Interviewer: How does a binder cover exposed hydrophobic side chains while accommodating the charged ones around them? That is the problem at this site on the bacterial protein YukD.

The target sequence is: MEDSEKVIVNFVNENNGKRHELEIPLNITAKALVTALNKAYNLQIDEANENECYMACEQPIAFLKGNRVLEDFGVRNGSTIIFGRK

The starting minibinder is: NEEEDENENDEGLSPAELMKRLRRLLKRYLRKMSGEPNPSDEAVEEMAQMFLKIIRRRGMSMVDGVRFLKTQIAR

The predicted pose of the binder on its target:
């Protein structure tokens, strides 16, 4: 099969209202995902600041932070990943 | 108390008490799910505000949100 399990998710940046459909692997940590999105979309997250280095998730409702892999949070096809500090 | 009469029917707690409960539950969630042994008050507050946005979008009350977190932590 594939060498890593991947899913299609929606990434929503609530600060600018933009939405993106992404394919992401489930075997990366939540911190790795936050870091990748921070770079890809220039979110200006201070990755050393634990208060900022997370994303919210819907379906399921979860908070993607730390060193657990995305699969452990239940991220799946159709999940929505949300960034917004308002 | 002062304004507990109507909140009693749905929540039983004031909005301030519900926020305190929400923060406590989110701190427990972070320890359980994210591996954070001692989440800062600032991290908990940021997540609480995001959680409120999410539940509001889904039509959930703060009481509903608190109950949801309890079920997630108990799992």
């Amino acid at each position: 099969m594939e060498d890593s399990e991947k899913v299609i998710v929606n990434f929503v940046n609530e600060n600018n209202g933009k939405r993106h459909e992404l394919e992401i692997p489930l075997n990366i940590t939540a911190k790795a995902l936050v870091t990748a999105l921070n770079k890809a979309y220039n979110l200006q997250i201070d990755e050393a600041n634990e208060n900022e280095c997370y994303m919210a998730c819907e379906q399921p409702i979860a908070f993607l932070k730390g060193n657990r892999v995305l699969e452990d949070f239940g991220v799946r096809n159709g999940s929505t990943i949300i960034f917004g500090r308002k | 108390n002062e304004e507990e009469d109507e909140n009693e029917n749905d929540e039983g707690l004031s909005p301030a008490e519900l926020m305190k409960r929400l923060r406590r539950l989110l701190k427990r969630y972070l320890r359980k799910m994210s591996g954070e042994p001692n989440p800062s008050d600032e991290a908990v507050e940021e997540m609480a505000q995001m959680f409120l946005k999410i539940i509001r979008r889904r039509g959930m009350s703060m009481v509903d949100g608190v109950r949801f977190l309890k079920t997630q932590i108990a799992r």

Designer: All the structures and binding effects here are computed, not measured.

Interviewer: Is Ser34→Ala + Ala43→Leu expected to bind less well than the start?

Designer: No, far better binding is predicted, and both changes carry forward in the incumbent, the best design so far. Binder Ala43, in helix 2, only grazes target Asn51, whereas leucine rests against target Asn51, Tyr54 and Lys65. Binder Ala34 loses serine's hydrogen bond to the Lys65 backbone but stays in contact. Added burial plausibly helps, though neither change is isolated.

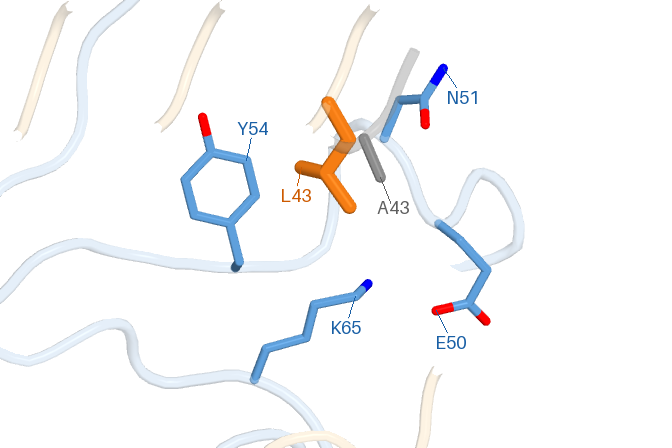
Ala43→Leu, with the old side chain gray, the new one orange, and target Glu50, Asn51, Tyr54 and Lys65 blue. Dashes in these pictures mark polar contacts in a single prediction; the discussion ignores those that don't recur across predictions.

Interviewer: How would you describe the impact of Ser40→Ala + Ile54→Val?

Designer: Negative, the prediction says. Alanine cannot keep serine's hydrogen bond to target Asn51. Valine still meets target Glu58 and Ile61, but with less bulk. Either loss could matter.

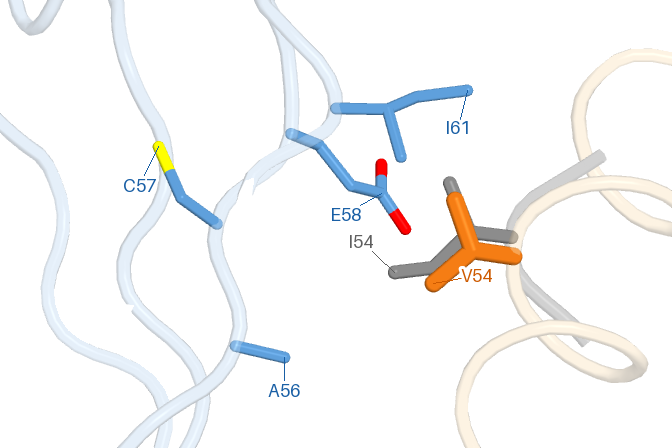
Ile54→Val beside target Ala56, Glu58 and Ile61.

Interviewer: Any binding penalty from Met33→Gln + Gln49→Trp?

Designer: Yes, a large predicted one. Methionine lies against target Arg68 and Phe73, while the more polar glutamine keeps only Phe73. Binder position 49 has no lasting contact either way. Binder Ala34 and Met60 also leave target Lys65 and Ile61, respectively, suggesting wider disruption.

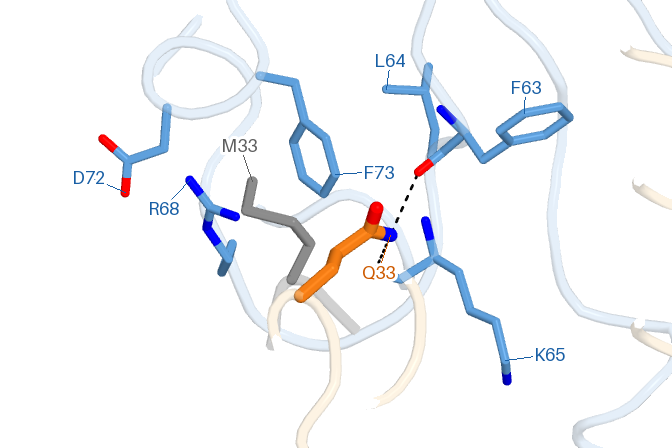
Met33→Gln near target Arg68, Asp72 and Phe73.

Interviewer: Is Glu46→Leu deleterious to binding?

Designer: Yes, as modelled. In the incumbent, this glutamate hydrogen-bonds to target Tyr54 and forms a salt bridge with target Arg85. Leucine can do neither and settles against target Asn51, so this spot appears to prefer a carboxylate.

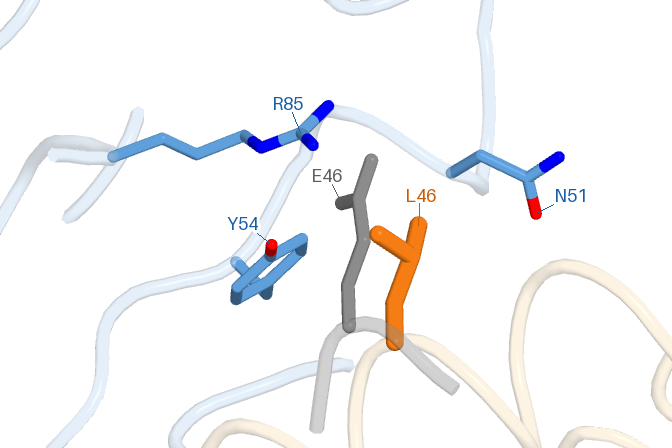
Glu46→Leu with target Asn51, Tyr54 and Arg85.

Interviewer: Would you expect the Tyr29→Phe variant to bind less well than the incumbent?

Designer: Yes, weaker binding is predicted. The ring still contacts target Phe63 and adds target Phe73, but without the hydroxyl it cannot hydrogen-bond to the Phe63 backbone. That bond may position helix 1, since binder Lys32 also loses its backbone hydrogen bond to target Arg68.

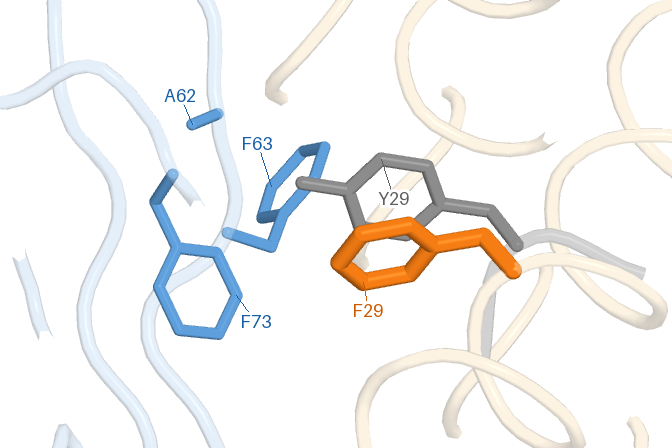
Tyr29→Phe beside target Ala62, Phe63 and Phe73.

Interviewer: What is the impact of Met33→Tyr + Phe51→Arg?

Designer: Strongly negative in the prediction, which cannot place the binder reliably. Phenylalanine normally covers target Ile61 and Phe63, where burying arginine's charge is probably costly. A rigid tyrosine might also fit poorly where methionine meets target Arg68 and Phe73.

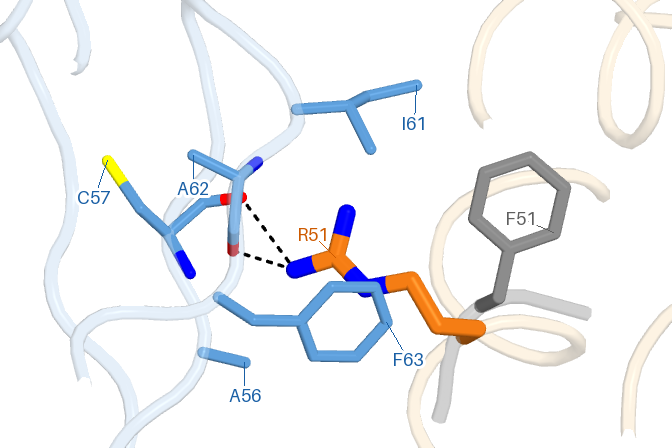
Phe51→Arg with target Ala56, Ile61 and Phe63.

Interviewer: Any penalty from Leu30→Tyr + Glu46→Pro?

Designer: Yes, a heavy computed penalty, and the bound arrangement is uncertain. Proline removes the carboxylate that engages target Tyr54 and Arg85 and may distort helix 2. Tyrosine could crowd leucine's place against target Lys65.

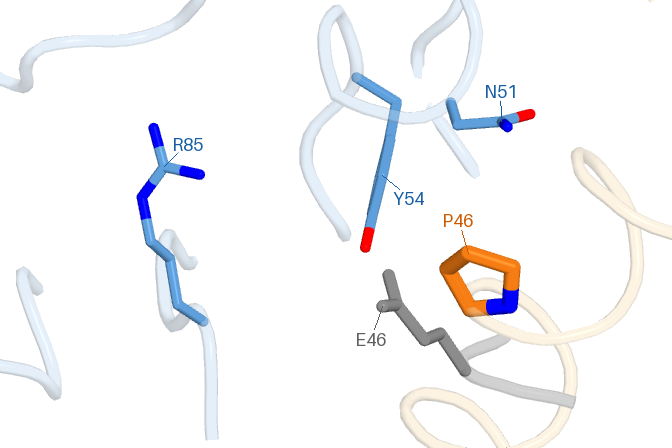
Glu46→Pro near target Asn51, Tyr54 and Arg85.

Interviewer: Is Glu36→Lys + Arg57→Asn deleterious?

Designer: Yes, severely, by prediction. Lysine replaces a repulsion from target Glu50 with a salt bridge, but sacrifices glutamate's bridge to target Lys65. Asparagine gives up arginine's bridge to target Glu58. The new pairing apparently cannot offset the combined losses.

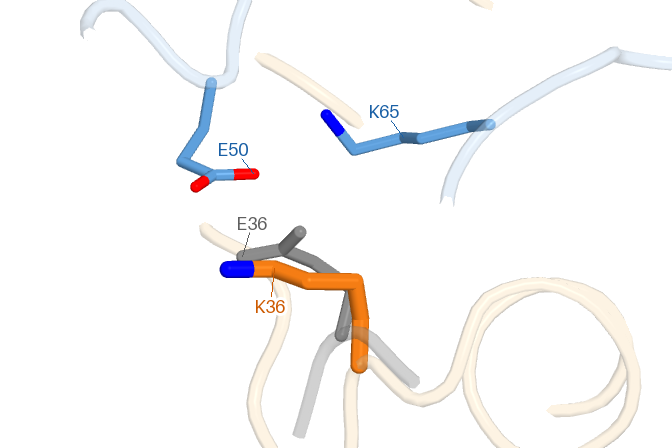
Glu36→Lys beside target Glu50 and Lys65.

Interviewer: Is weaker binding predicted for Ala34→Gln?

Designer: Yes, much weaker binding is predicted. Alanine sits against target Lys65, perhaps leaving no room for a longer side chain, though no dependable structure emerges to confirm crowding.

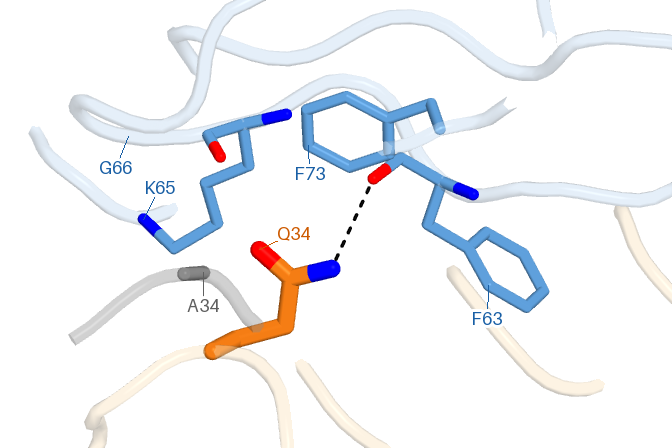
Ala34→Gln near target Phe63, Lys65 and Gly66.

Interviewer: How would you describe the effect of Leu30→Gln + Phe68→Ala?

Designer: Negligible, as computed, so the incumbent stays. Leucine leans on target Lys65, whereas glutamine only brushes it and target Phe63. Alanine drops phenylalanine's contact with target Ile61. Those contacts seem dispensable, although binder Tyr29 newly reaches target Phe73 and may compensate.

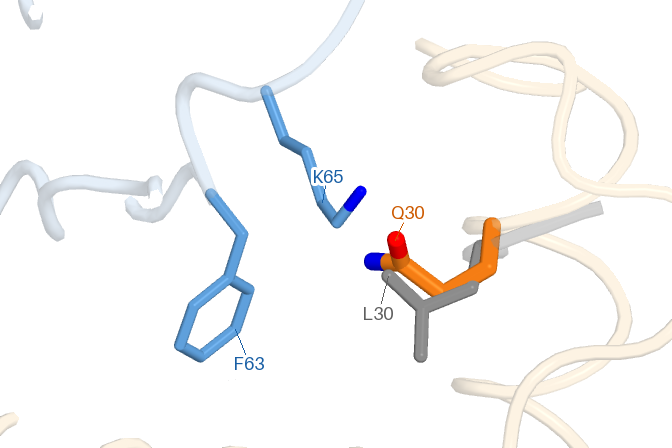
Leu30→Gln with target Phe63 and Lys65.

Interviewer: Does Asn7→Asp + Tyr29→Phe carry a penalty?

Designer: Yes, one is predicted. Binder position 7, in a loop, has no stable target contact before or after. Phenylalanine again forfeits the hydrogen bond to the backbone of target Phe63, the likely cause given its result alone.

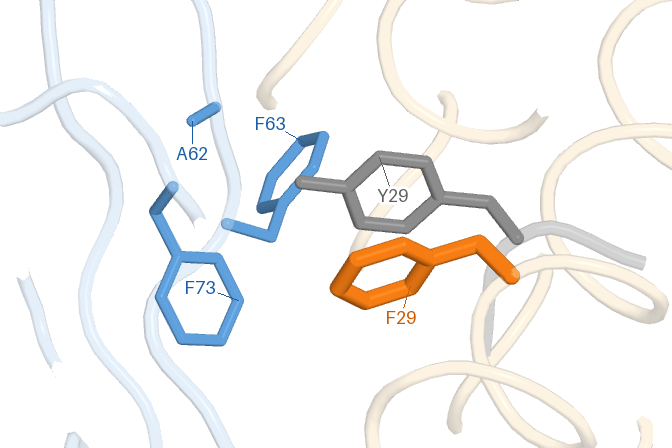
Tyr29→Phe near target Ala62, Phe63 and Phe73.

Interviewer: Is Arg57→Lys + Arg75→Ala harmful?

Designer: No, it is modelled as neutral, and neither change is kept. Lysine preserves the salt bridge to target Glu58, suggesting that either positive side chain serves. Alanine removes only a glancing contact with target Asp72.

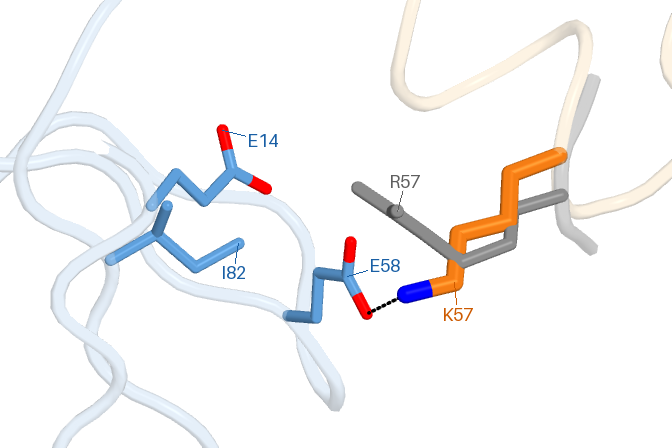
Arg57→Lys with target Glu14, Glu58 and Ile82.

Interviewer: Is the Ile54→His variant expected to bind less well than the incumbent?

Designer: Yes, far less well, by prediction. Histidine retains contact with target Glu58 and Ile61 and even hydrogen-bonds to Glu58, so the contacts alone don't explain it. Perhaps a flat, polar ring fits less snugly than branched hydrocarbon.

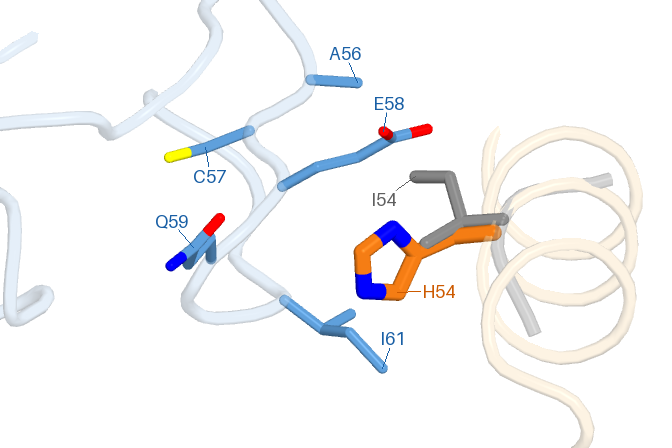
Ile54→His beside target Glu58, Gln59 and Ile61.

Interviewer: What effect does Tyr29→Leu + Arg58→Ala have?

Designer: A negative one is expected. Leucine loses both tyrosine's packing and its hydrogen bond with target Phe63, while alanine no longer reaches target Ile61. Their shares of the cost cannot be separated.

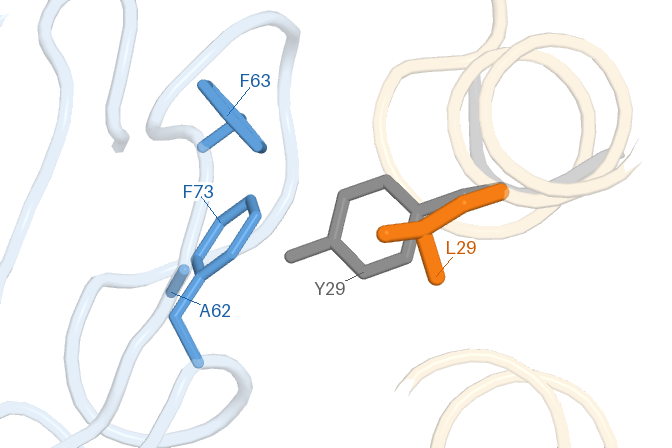
Tyr29→Leu with target Ala62, Phe63 and Phe73.

Interviewer: Any cost to Leu43→Ser + Arg58→Ser?

Designer: Yes, predicted binding falls. Binder Ser43 merely skims target Asn51 and Lys65 and misses target Tyr54, while binder Ser58 loses target Ile61. This fits a useful space-filling role for leucine without proving it.

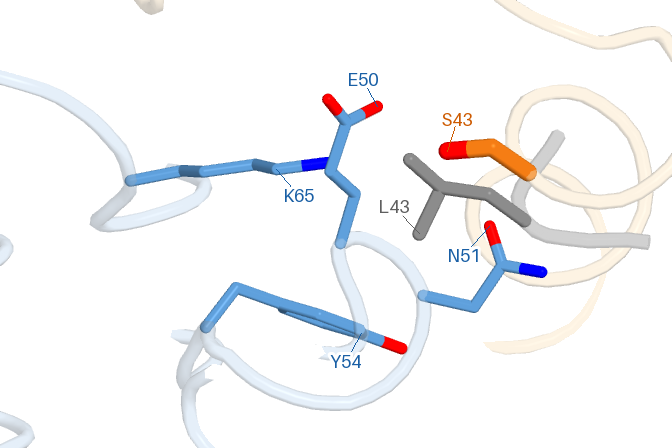
Leu43→Ser near target Asn51, Tyr54 and Lys65.

Interviewer: Is Leu26→Trp deleterious?

Designer: Yes, greatly, in the model. Leucine nestles against target Phe63, and tryptophan is probably too large for that space. The variant's placement is too uncertain to read new contacts.

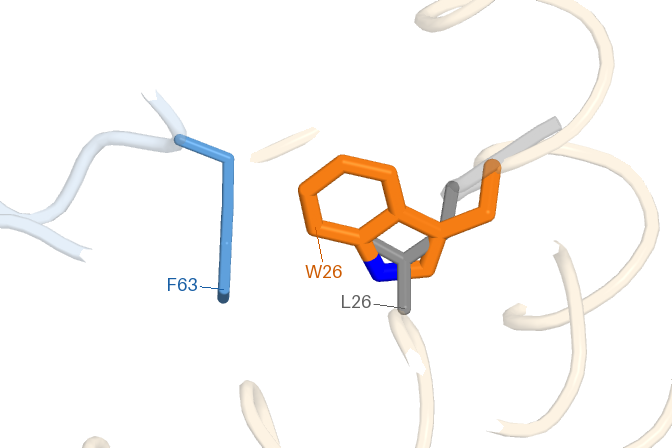
Leu26→Trp beside target Phe63.

Interviewer: Is the Thr71→Glu variant predicted to bind less well than the incumbent?

Designer: No, better binding is predicted, and this variant becomes the incumbent. Neither side chain steadily touches the target. However, neighbouring binder Gln72 gains a hydrogen bond to the backbone of target Ile61, and binder Arg58 moves from Ile61 to target Gln59. The benefit may be indirect, through a shift in helix 3.

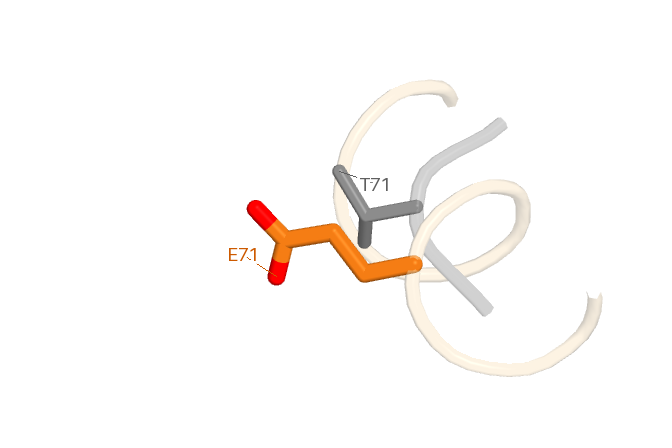
Thr71→Glu, with the old binder laid onto the new pose and no target residue close enough to draw.

Interviewer: How would you describe the impact of Met47→Tyr?

Designer: Sharply negative, as computed, with no trustworthy bound structure. Flexible methionine fits against target Tyr54 and Phe63, where a stiff, wider ring may clash.

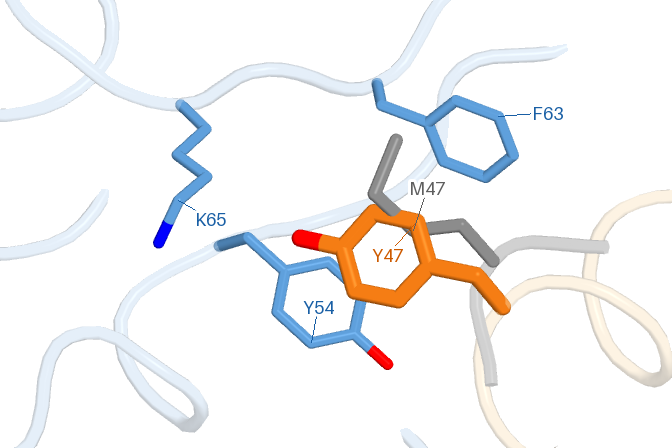
Met47→Tyr with target Tyr54, Phe63 and Lys65.

Interviewer: Which design ranks best overall?

Designer: The one carrying Ser34→Ala + Ala43→Leu + Thr71→Glu, predicted to bind far better than the start, with a confidently modelled interface.

Its sequence is: NEEEDENENDEGLSPAELMKRLRRLLKRYLRKMAGEPNPSDELVEEMAQMFLKIIRRRGMSMVDGVRFLKEQIAR

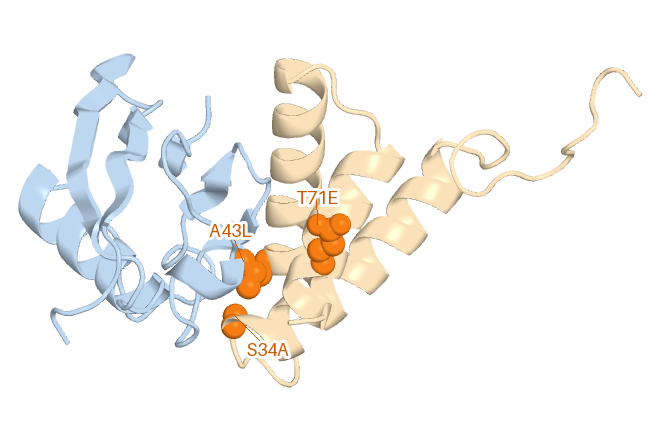
The final complex, with the target pale blue, the binder pale orange and side chains that differ from the start as orange spheres.

Interviewer: So what does this target want from a binder?

Designer: The predictions favor closely fitted hydrophobic side chains over target Tyr54, Ile61 and Phe63, supplied by binder Leu26, Met47, Met50, Phe51 and Ile54. They favor tyrosine at binder position 29, whose hydroxyl reaches the target backbone, and a small residue at 34 together with leucine at 43 around target Lys65.

At the rim, they favor an acid at binder position 46 for target Arg85 and, less certainly, a positive charge at 57 for target Glu58. Binder Glu71 seems to help indirectly, while binder positions 30, 68 and 75 tolerate some substitution.

They argue against extra bulk at binder positions 26, 34 and 47, and against polar replacements at 54 and probably 51. A new hydrogen bond or salt bridge is no assurance of better predicted binding, so weigh it against what the old side chain provides.